User: The target is peptide deformylase from the Microgenomates group.

Target sequence: MKKIITVPHKTLRTVATDLQKSSGSSFLMQELQNALRNSNPKGAGLALPQIDSSFRGFSVFLSAEENALDTTRPSSRKQDVQMKSFINPKIVDVPSEKTFGPDSEDPILEGCLSIPTIYGPVPRFAWLRLSYLDLNFTAHEETFYGFYARVIQHEYDHLEGILFTDYSLRLELPLYQLDNGKMNSIPLDIVKTW

Starting nanobody sequence: DVQLVESGGGLVQAGGSLGLSCAASGTTFEDYIVGWYRQAPGKQREMVATSISDGELYYADSAKGRFTISRDNAKNTVYLQMNSLKPEDTAVYYCNYIELIPDMYVRLYWGQGTQVTVSS

Modelled complex:
């Protein structure tokens, strides 16, 4: 129903504002969940700015298995993924250091539904403590780990107008384009306009 | 713990053939993009062939008509059959497994490489 917007787009660069409890915000979060559930390629998360809405909300579509510090691989079998939504989130605690994943020799490469075909390593905290509201606007504070934490940080950045390629440019990290099974390095200059 | 082991490299005369294989250790990898890349001295690593599935194969122009990629998902093994070899094919050949994590995340795995030398 709602389209996922892609770079360049002003809304992806706008710092989002808090949602207020209303039938409108409930509908907006439902539209976000539908866009994530029906995304192609399938996304692990989606933030409201990615459907052209500058409000502080995101959803993830992950299994509980991925909420662990040592998530060295996704399941080779089908996973029981579950939708979880976060309204007005705030990061309240993180460790001192970032990682590229549980094994530094096998970094996780991030992609983004708003930056199609582009992947790259991104340093993220291995865990975070997050305060947020659920879909009923009930407050929670919860610690997330591993891949689950990585996805949350990716989506949280969208609420700040931050794209993962900003880390690539600032830290001179490689970027790749995956096109029909072909993985090519790409120059960092192309992301300066995104 | 994923490990990729290439084999089948060696010295061959121009016009000859070689078959490379790359075995992955771990659980089933049938959903991976698999491929062969090569790197000649002083050059950047380049794609030779990739396979998304048995029906979706991609080849570099330099490999089309001479090289065939195939995969055996039961053995977690990818193959590269190289025919009509030329001295320009001399390179270290690397297998590559790309794990498409559902949700727009990727994990790359590279083998250690196997040398192919084509003498004139």
């Amino acid at each position: 129903m709602k389209k996922i917007i892609t770079v360049p787009h002003k809304t992806l660069r706008t710092v989002a504002t808090d949602l207020q409890k209303s039938s409108g915000s409930s509908f907006l979060m439902q539209e976000l969940q539908n866009a994530l559930r029906n995304s192609n390629p399938k996304g692990a998360g989606l933030a409201l700015p990615q459907i052209d809405s500058s409000f502080r909300g995101f959803s993830v579509f992950l299994s509980a298995e991925e909420n662990a510090l040592d998530t060295t691989r996704p399941s080779s079998r089908k996973q029981d993924v579950q939708m979880k939504s976060f309204i007005n989130p705030k990061i309240v605690d993180v460790p001192s250091e970032k990682t590229f994943g549980p094994d530094s020799e096998d970094p996780i490469l991030e992609g983004c539904l708003s930056i199609p075909t582009i992947y790259g390593p991104v340093p993220r905290f291995a865990w975070l403590r997050l305060s947020y509201l659920d879909l009923n606007f009930t407050a929670h504070e919860e610690t997330f780990y591993g891949f689950y934490a990585r996805v949350i940080q990716h989506e949280y950045d969208h609420l700040e107008g931050i794209l993962f390629t900003d880390y690539s440019l600032r830290l001179e990290l490689p970027l790749y384009q995956l096109d029909n099974g072909k993985m090519n390095s790409i120059p960092l200059d192309i992301v300066k306009t995104w | 713990d994923v490990q990729l082991v290439e084999s089948g490299g060696g010295l061959v005369q121009a016009g000859g053939s070689l078959g490379l294989s790359c075995a992955a250790s771990g659980t089933t990898f049938e959903d991976y993009i698999v491929g062969w890349y090569r790197q000649a001295p002083g050059k950047q690593r380049e794609m030779v062939a990739t396979s998304i599935s048995d029906g979706e194969l991609y080849y570099a122009d330099s490999a089309k008509g001479r090289f065939t990629i195939s995969r055996d998902n039961a053995k977690n093994t990818v193959y590269l059959q190289m025919n009509s070899l030329k001295p320009e094919d001399t390179a270290v050949y690397y297998c590559n497994y790309i794990e498409l994590i559902p949700d727009m995340y990727v994990r790359l795995y590279w083998g250690q490489g196997t040398q192919v030398t084509v003498s004139s």

Model: All structures and binding outcomes here are computed predictions, not assay measurements.

User: The first step is T27R/Y105E, in the binder's CDR1 and CDR3. How does it fare?

Model: It ranks far lower than the start, which remains the working design. Binder T27 has no lasting contact, but Y105 lies against target A44, I108, E110, F147, R150 and V151. The variant has no reliable predicted placement. A glutamate among largely nonpolar neighbours, close to target E110, is the likelier cause, though this step cannot separate the edits.

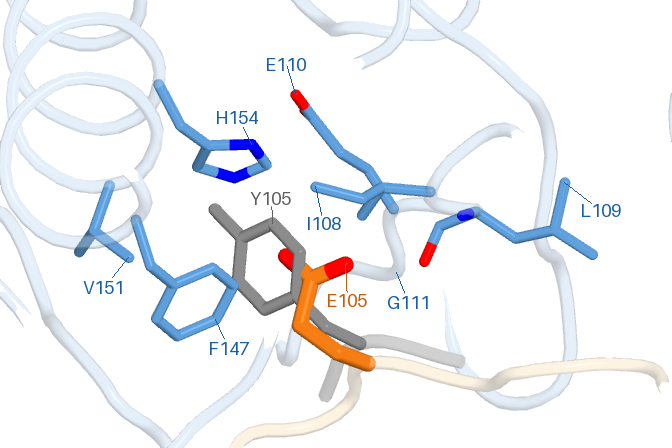
Y105E, with the old side chain gray, the new one orange, and target residues including I108, E110 and F147 blue. Only one of the repeated predictions is pictured each time, with dashes for its possible hydrogen bonds; a bond that most other predictions lack is treated as absent in the text.

User: What about Y105D on its own?

Model: This also ranks far lower and is dropped. The modelled complex is again uncertain, and this time position 105 alone is responsible. Aspartate is short and costly to strip of water, so it probably cannot stand in for a ring resting against target I108, F147 and V151.

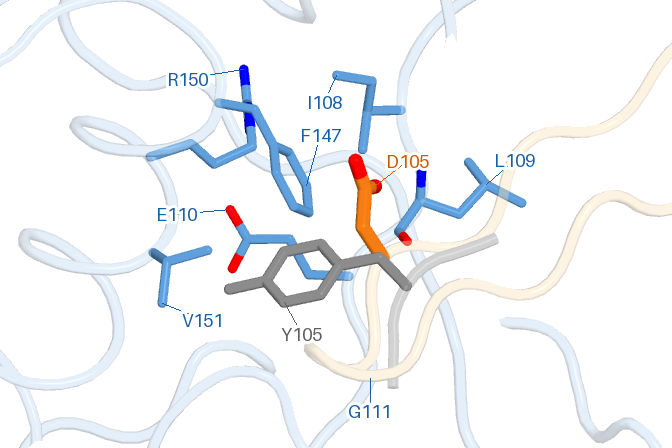
Y105D laid onto the earlier design's pose, with target I108, F147, R150 and V151.

User: And the opposite charge, Y105R?

Model: It too falls far below the working design, with no dependable arrangement to read contacts from. Since both charges do badly, repulsion from target E110 cannot be the whole explanation. Losing tyrosine's broad aromatic surface is the more plausible common cause.

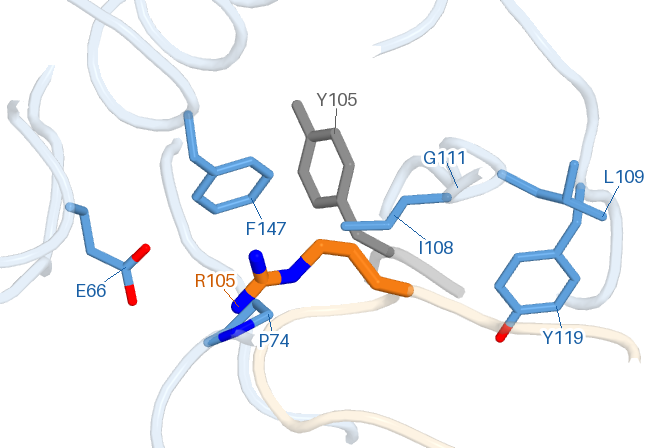
Y105R with target P74, I108, Y119 and F147.

User: What does Y58F/E99D do, in CDR2 and CDR3?

Model: The ranking is about the same, so neither edit is kept. Binder F58 rests on target N180 as the tyrosine does, suggesting that the hydroxyl adds little. Binder E99 only grazes target R73 and P74, and the shorter D99 makes no consistent contact, so there seems to be little to lose in this design.

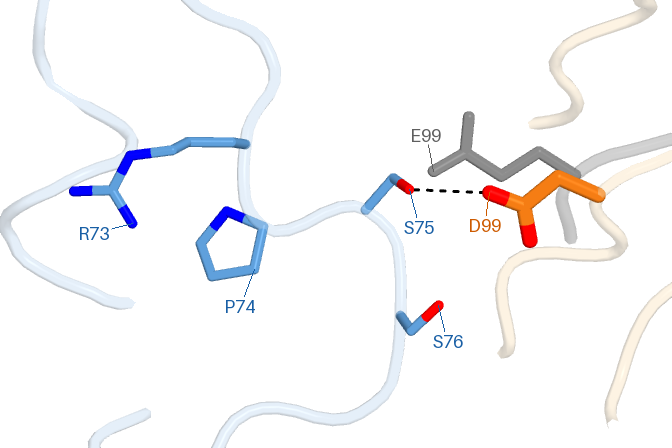
E99D with target R73, P74, S75 and S76.

User: How does L100F in CDR3 compare?

Model: It ranks higher and becomes the working design. Binder L100 hardly reaches target L178, whereas the larger phenylalanine settles against it, plausibly covering more nonpolar surface. Hydrogen bonds also appear from the binder's G26 backbone to target R73 and from binder D103 to the backbone of target K42, so part of the gain may be indirect.

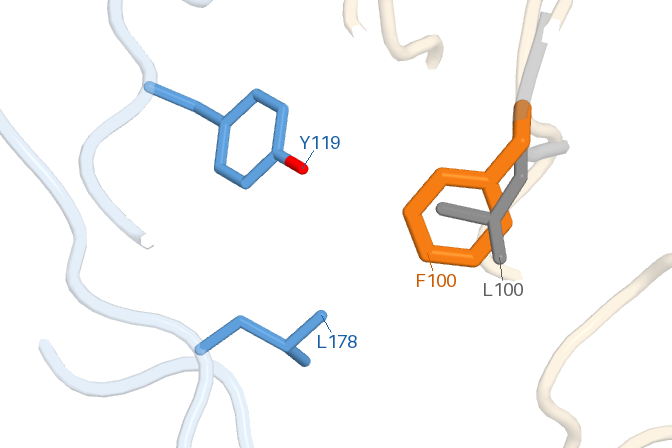
L100F with target Y119 and L178.

User: Next is D31Q/V106Y, in CDR1 and CDR3. What happens?

Model: The pair ranks far lower and is discarded. Binder D31 has no regular partner, while V106 shares a backbone hydrogen bond with target L109 and nestles among L109, Y119 and M183. The variant cannot be placed with confidence. Tyrosine may be too bulky for that space, although a role for D31Q is not excluded.

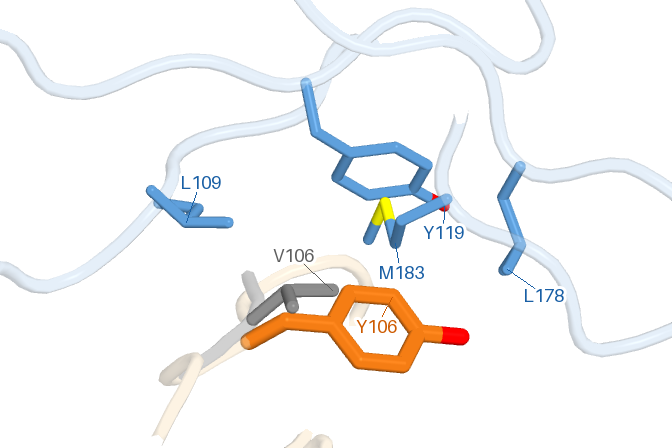
V106Y with target L109, Y119, L178 and M183.

User: What about V106M?

Model: It comes out roughly level, and valine stays. Methionine preserves the backbone bond to target L109 and the packing with L109, Y119 and M183, so a flexible nonpolar chain appears to fit. Elsewhere, binder E99 trades its contact with target P74 for a salt bridge to R73, and binder G26 loses its bond to that arginine.

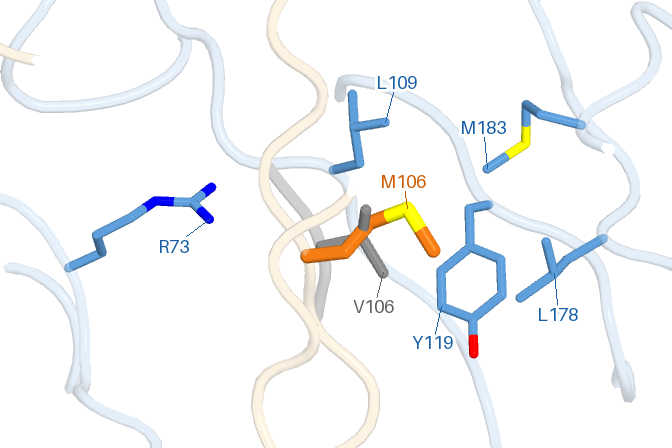
V106M with target R73, L109, Y119 and M183.

User: And Y58N/V106I?

Model: Together they rank higher, and both join L100F in the working design. Binder N58 hydrogen-bonds to the backbone of target N180, a residue the tyrosine simply leans on. Binder I106 retains the backbone bond to target L109 and sits against L109 and Y119, though no longer M183. Like valine, it branches next to the backbone, which suits an extended strand.

Binder I52 also gains contact with target N180, and binder Y109 a hydrogen bond to target R73, while binder G26 and E99 let go of target R73 and P74, respectively. Neither edit can be credited alone.

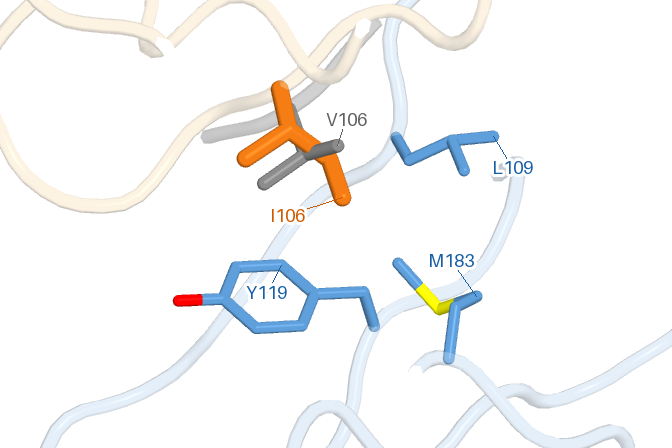
V106I with target L109, Y119 and M183.

User: How does Y105D fare on this new background?

Model: Once more it ranks far lower and is not kept. The tyrosine's packing, including that against target I108 and F147, gives way to a complex too uncertain to interpret. The improvements elsewhere apparently cannot make up for removing the ring.

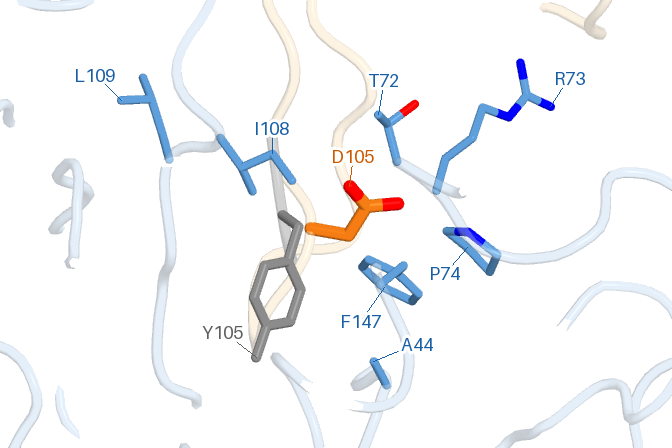
Y105D with target A44, R73, I108 and F147.

User: What if the replacement is neutral, as in Y105Q?

Model: The design still ranks far lower, so Y105 stays. Glutamine carries no charge, yet it also leaves the binder without a trustworthy placement. This strengthens the inference that the site needs tyrosine's size and flat, mostly nonpolar face. Whether another aromatic residue would serve is not shown by these edits.

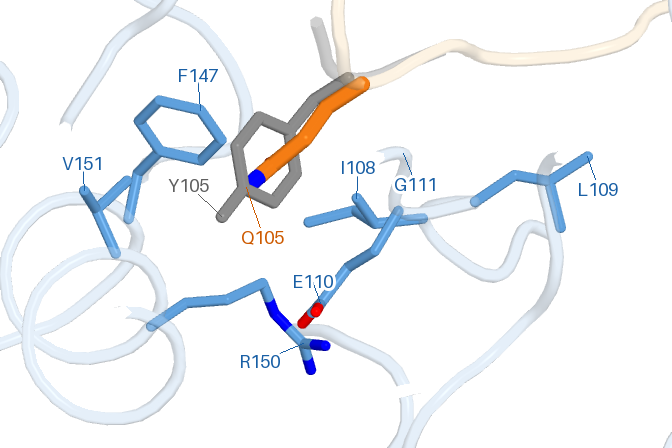
Y105Q with target I108, E110, F147, R150 and V151.

User: What comes of R107K, further along CDR3?

Model: Its rank is essentially unchanged, and arginine is retained. Binder R107 touches target I108 but lies near the similarly charged target R73. Lysine instead contacts target D106 and hydrogen-bonds to its backbone, while binder L108 and W110 pick up target Y176 and M183, respectively. These added contacts bring no clear predicted benefit.

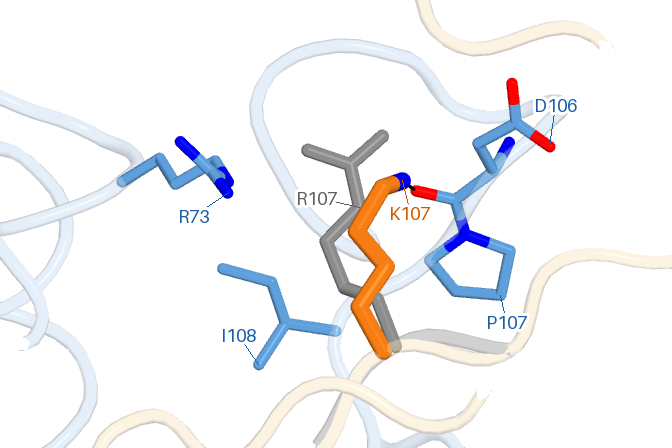
R107K with target R73, D106, P107 and I108.

User: And M104E, in the same loop?

Model: It ranks about even with the working design and is not adopted. Methionine lies against target P41, G111, C112 and L113. Glutamate keeps the backbone bond to target G111, touches G43 and C112, and hydrogen-bonds to the A44 backbone, but also approaches the negatively charged target E155. The new bond may offset the repulsion and altered packing.

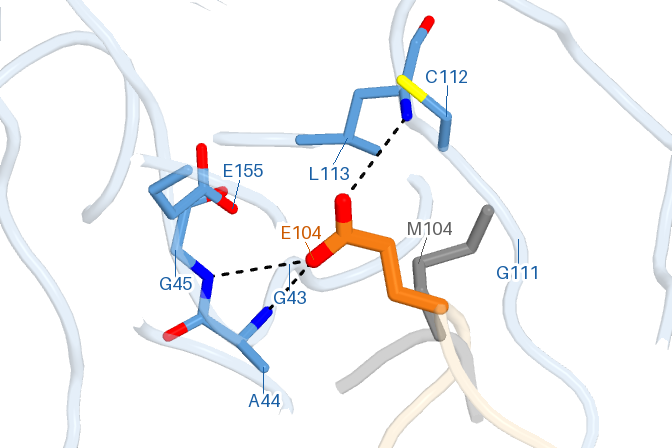
M104E with target G43, A44, C112 and E155.

User: What does P102T do in CDR3?

Model: It ranks far higher and is carried into the working design. Proline contacts target P74 and S76, whereas threonine meets target F147, which also borders binder Y105. Removing proline's backbone constraint may let the loop sit more comfortably there.

Elsewhere, binder Y37 gains packing with target M183, binder I52 loses target N180, and binder D1 comes near the like-charged target D103 and D106. This mixture of changes does not by itself explain so large a gain.

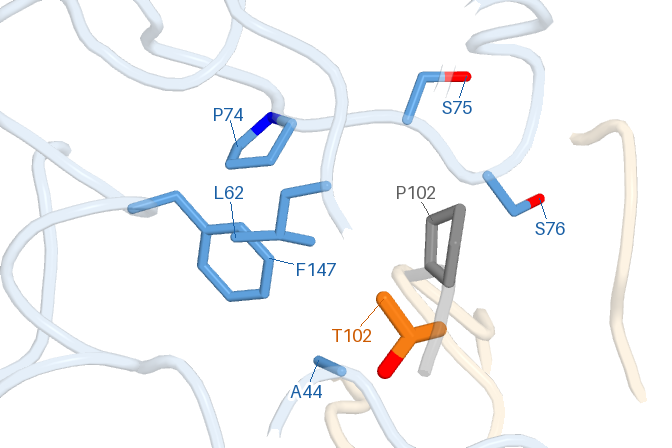
P102T with target P74, S76 and F147.

User: How about L108I, also in CDR3?

Model: The rank hardly moves, so leucine remains. Both side chains lie against target L109, Y176 and M183. This nonpolar patch seems to accept either branching pattern at the same size.

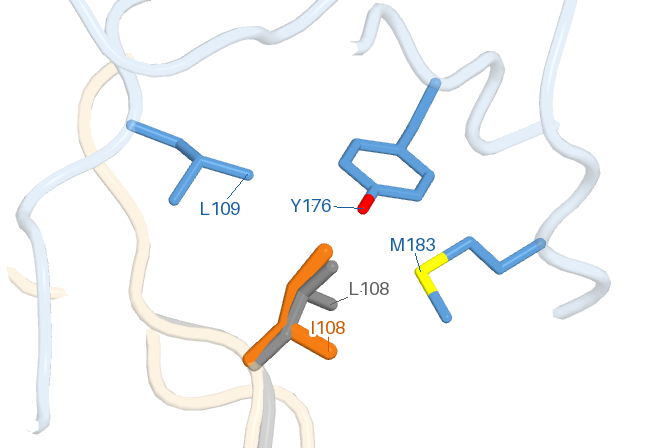
L108I with target L109, Y176 and M183.

User: And the reverse swap near the start of CDR3, I98L?

Model: That one ranks lower, and I98 is kept. Isoleucine and leucine both contact target L178 and M183, so the partners do not explain the drop. Isoleucine's shape may fit more closely, or better support the binder's strand.

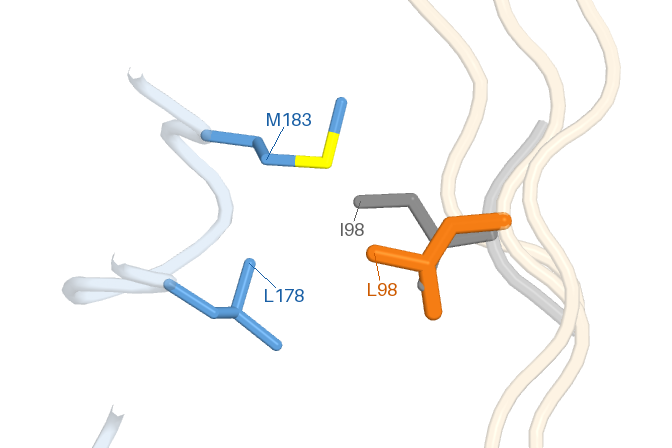
I98L with target L178 and M183.

User: What happens with I98K/Y109I, at opposite ends of CDR3?

Model: It ranks far lower, and both edits are dropped. Binder K98 still reaches target M183 but loses L178, as does binder I33. Binder I109 has no stable contact, giving up tyrosine's hydrogen bond to target R73 and its packing with target D106. Binder D1 moves clear of the target's acidic residues, without rescuing the design. A charge on a nonpolar patch and the missing tyrosine could each contribute.

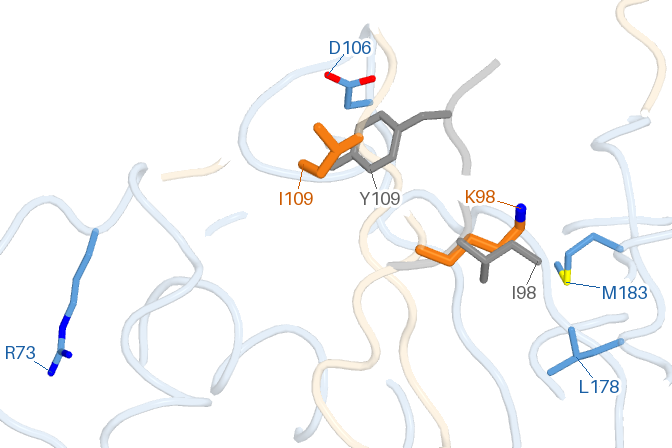
I98K/Y109I with target R73, D106, L178 and M183.

User: What is the effect of E99Q?

Model: It ranks lower, leaving the working design as it is. Binder E99 now forms a salt bridge with target R73, while neutral glutamine merely brushes target T71. Binder R107 moves away from target R73 and D106, and new contacts from binder E56 to target N180 and binder T102 to target E66 do not appear to compensate. The charge probably matters here. The earlier, tolerated pair containing E99D keeps that charge and starts from a design without the bridge.

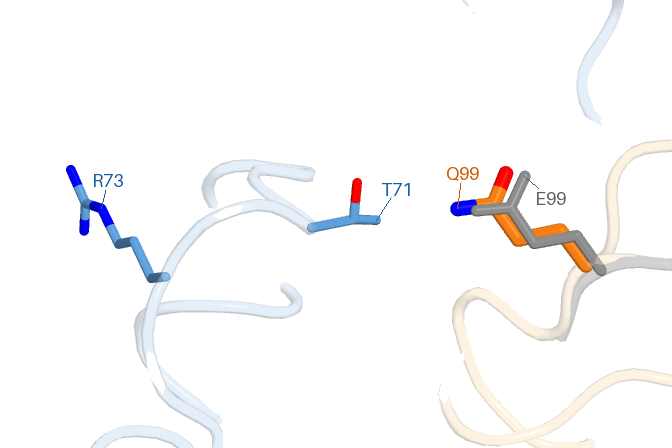
E99Q with target T71 and R73.

User: Which design is best overall?

Model: The one carrying Y58N/L100F/P102T/V106I. It ranks far higher than the start, and its interface is predicted with confidence.

Final sequence: DVQLVESGGGLVQAGGSLGLSCAASGTTFEDYIVGWYRQAPGKQREMVATSISDGELNYADSAKGRFTISRDNAKNTVYLQMNSLKPEDTAVYYCNYIEFITDMYIRLYWGQGTQVTVSS

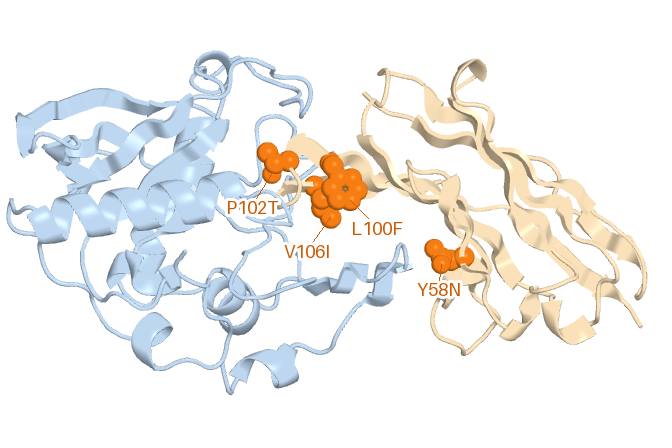
The whole final complex, with the target pale blue, the binder pale orange, and side chains that differ from the start as orange spheres.

User: What does this target want from a binder?

Model: The predictions favor an interface carried by CDR3, with tyrosine at 105 against target I108, F147 and V151. Beside it, they favor a moderately sized nonpolar residue at 106, its backbone paired with target L109. The target's L178 and M183 patch suits binder I98 and F100, threonine is much preferred to proline at 102, and an acidic residue at 99 complements target R73. In CDR2, N58 bonds to the target's N180 backbone, though its benefit is seen only together with I106.

Binder positions 104, 107 and 108 tolerate the replacements tried, without gain. The predictions argue against charged residues or glutamine at 105, leucine at 98 and neutralizing E99. Tyrosine at 106, lysine at 98 and isoleucine at 109 are also suspect, although each appears only alongside another edit.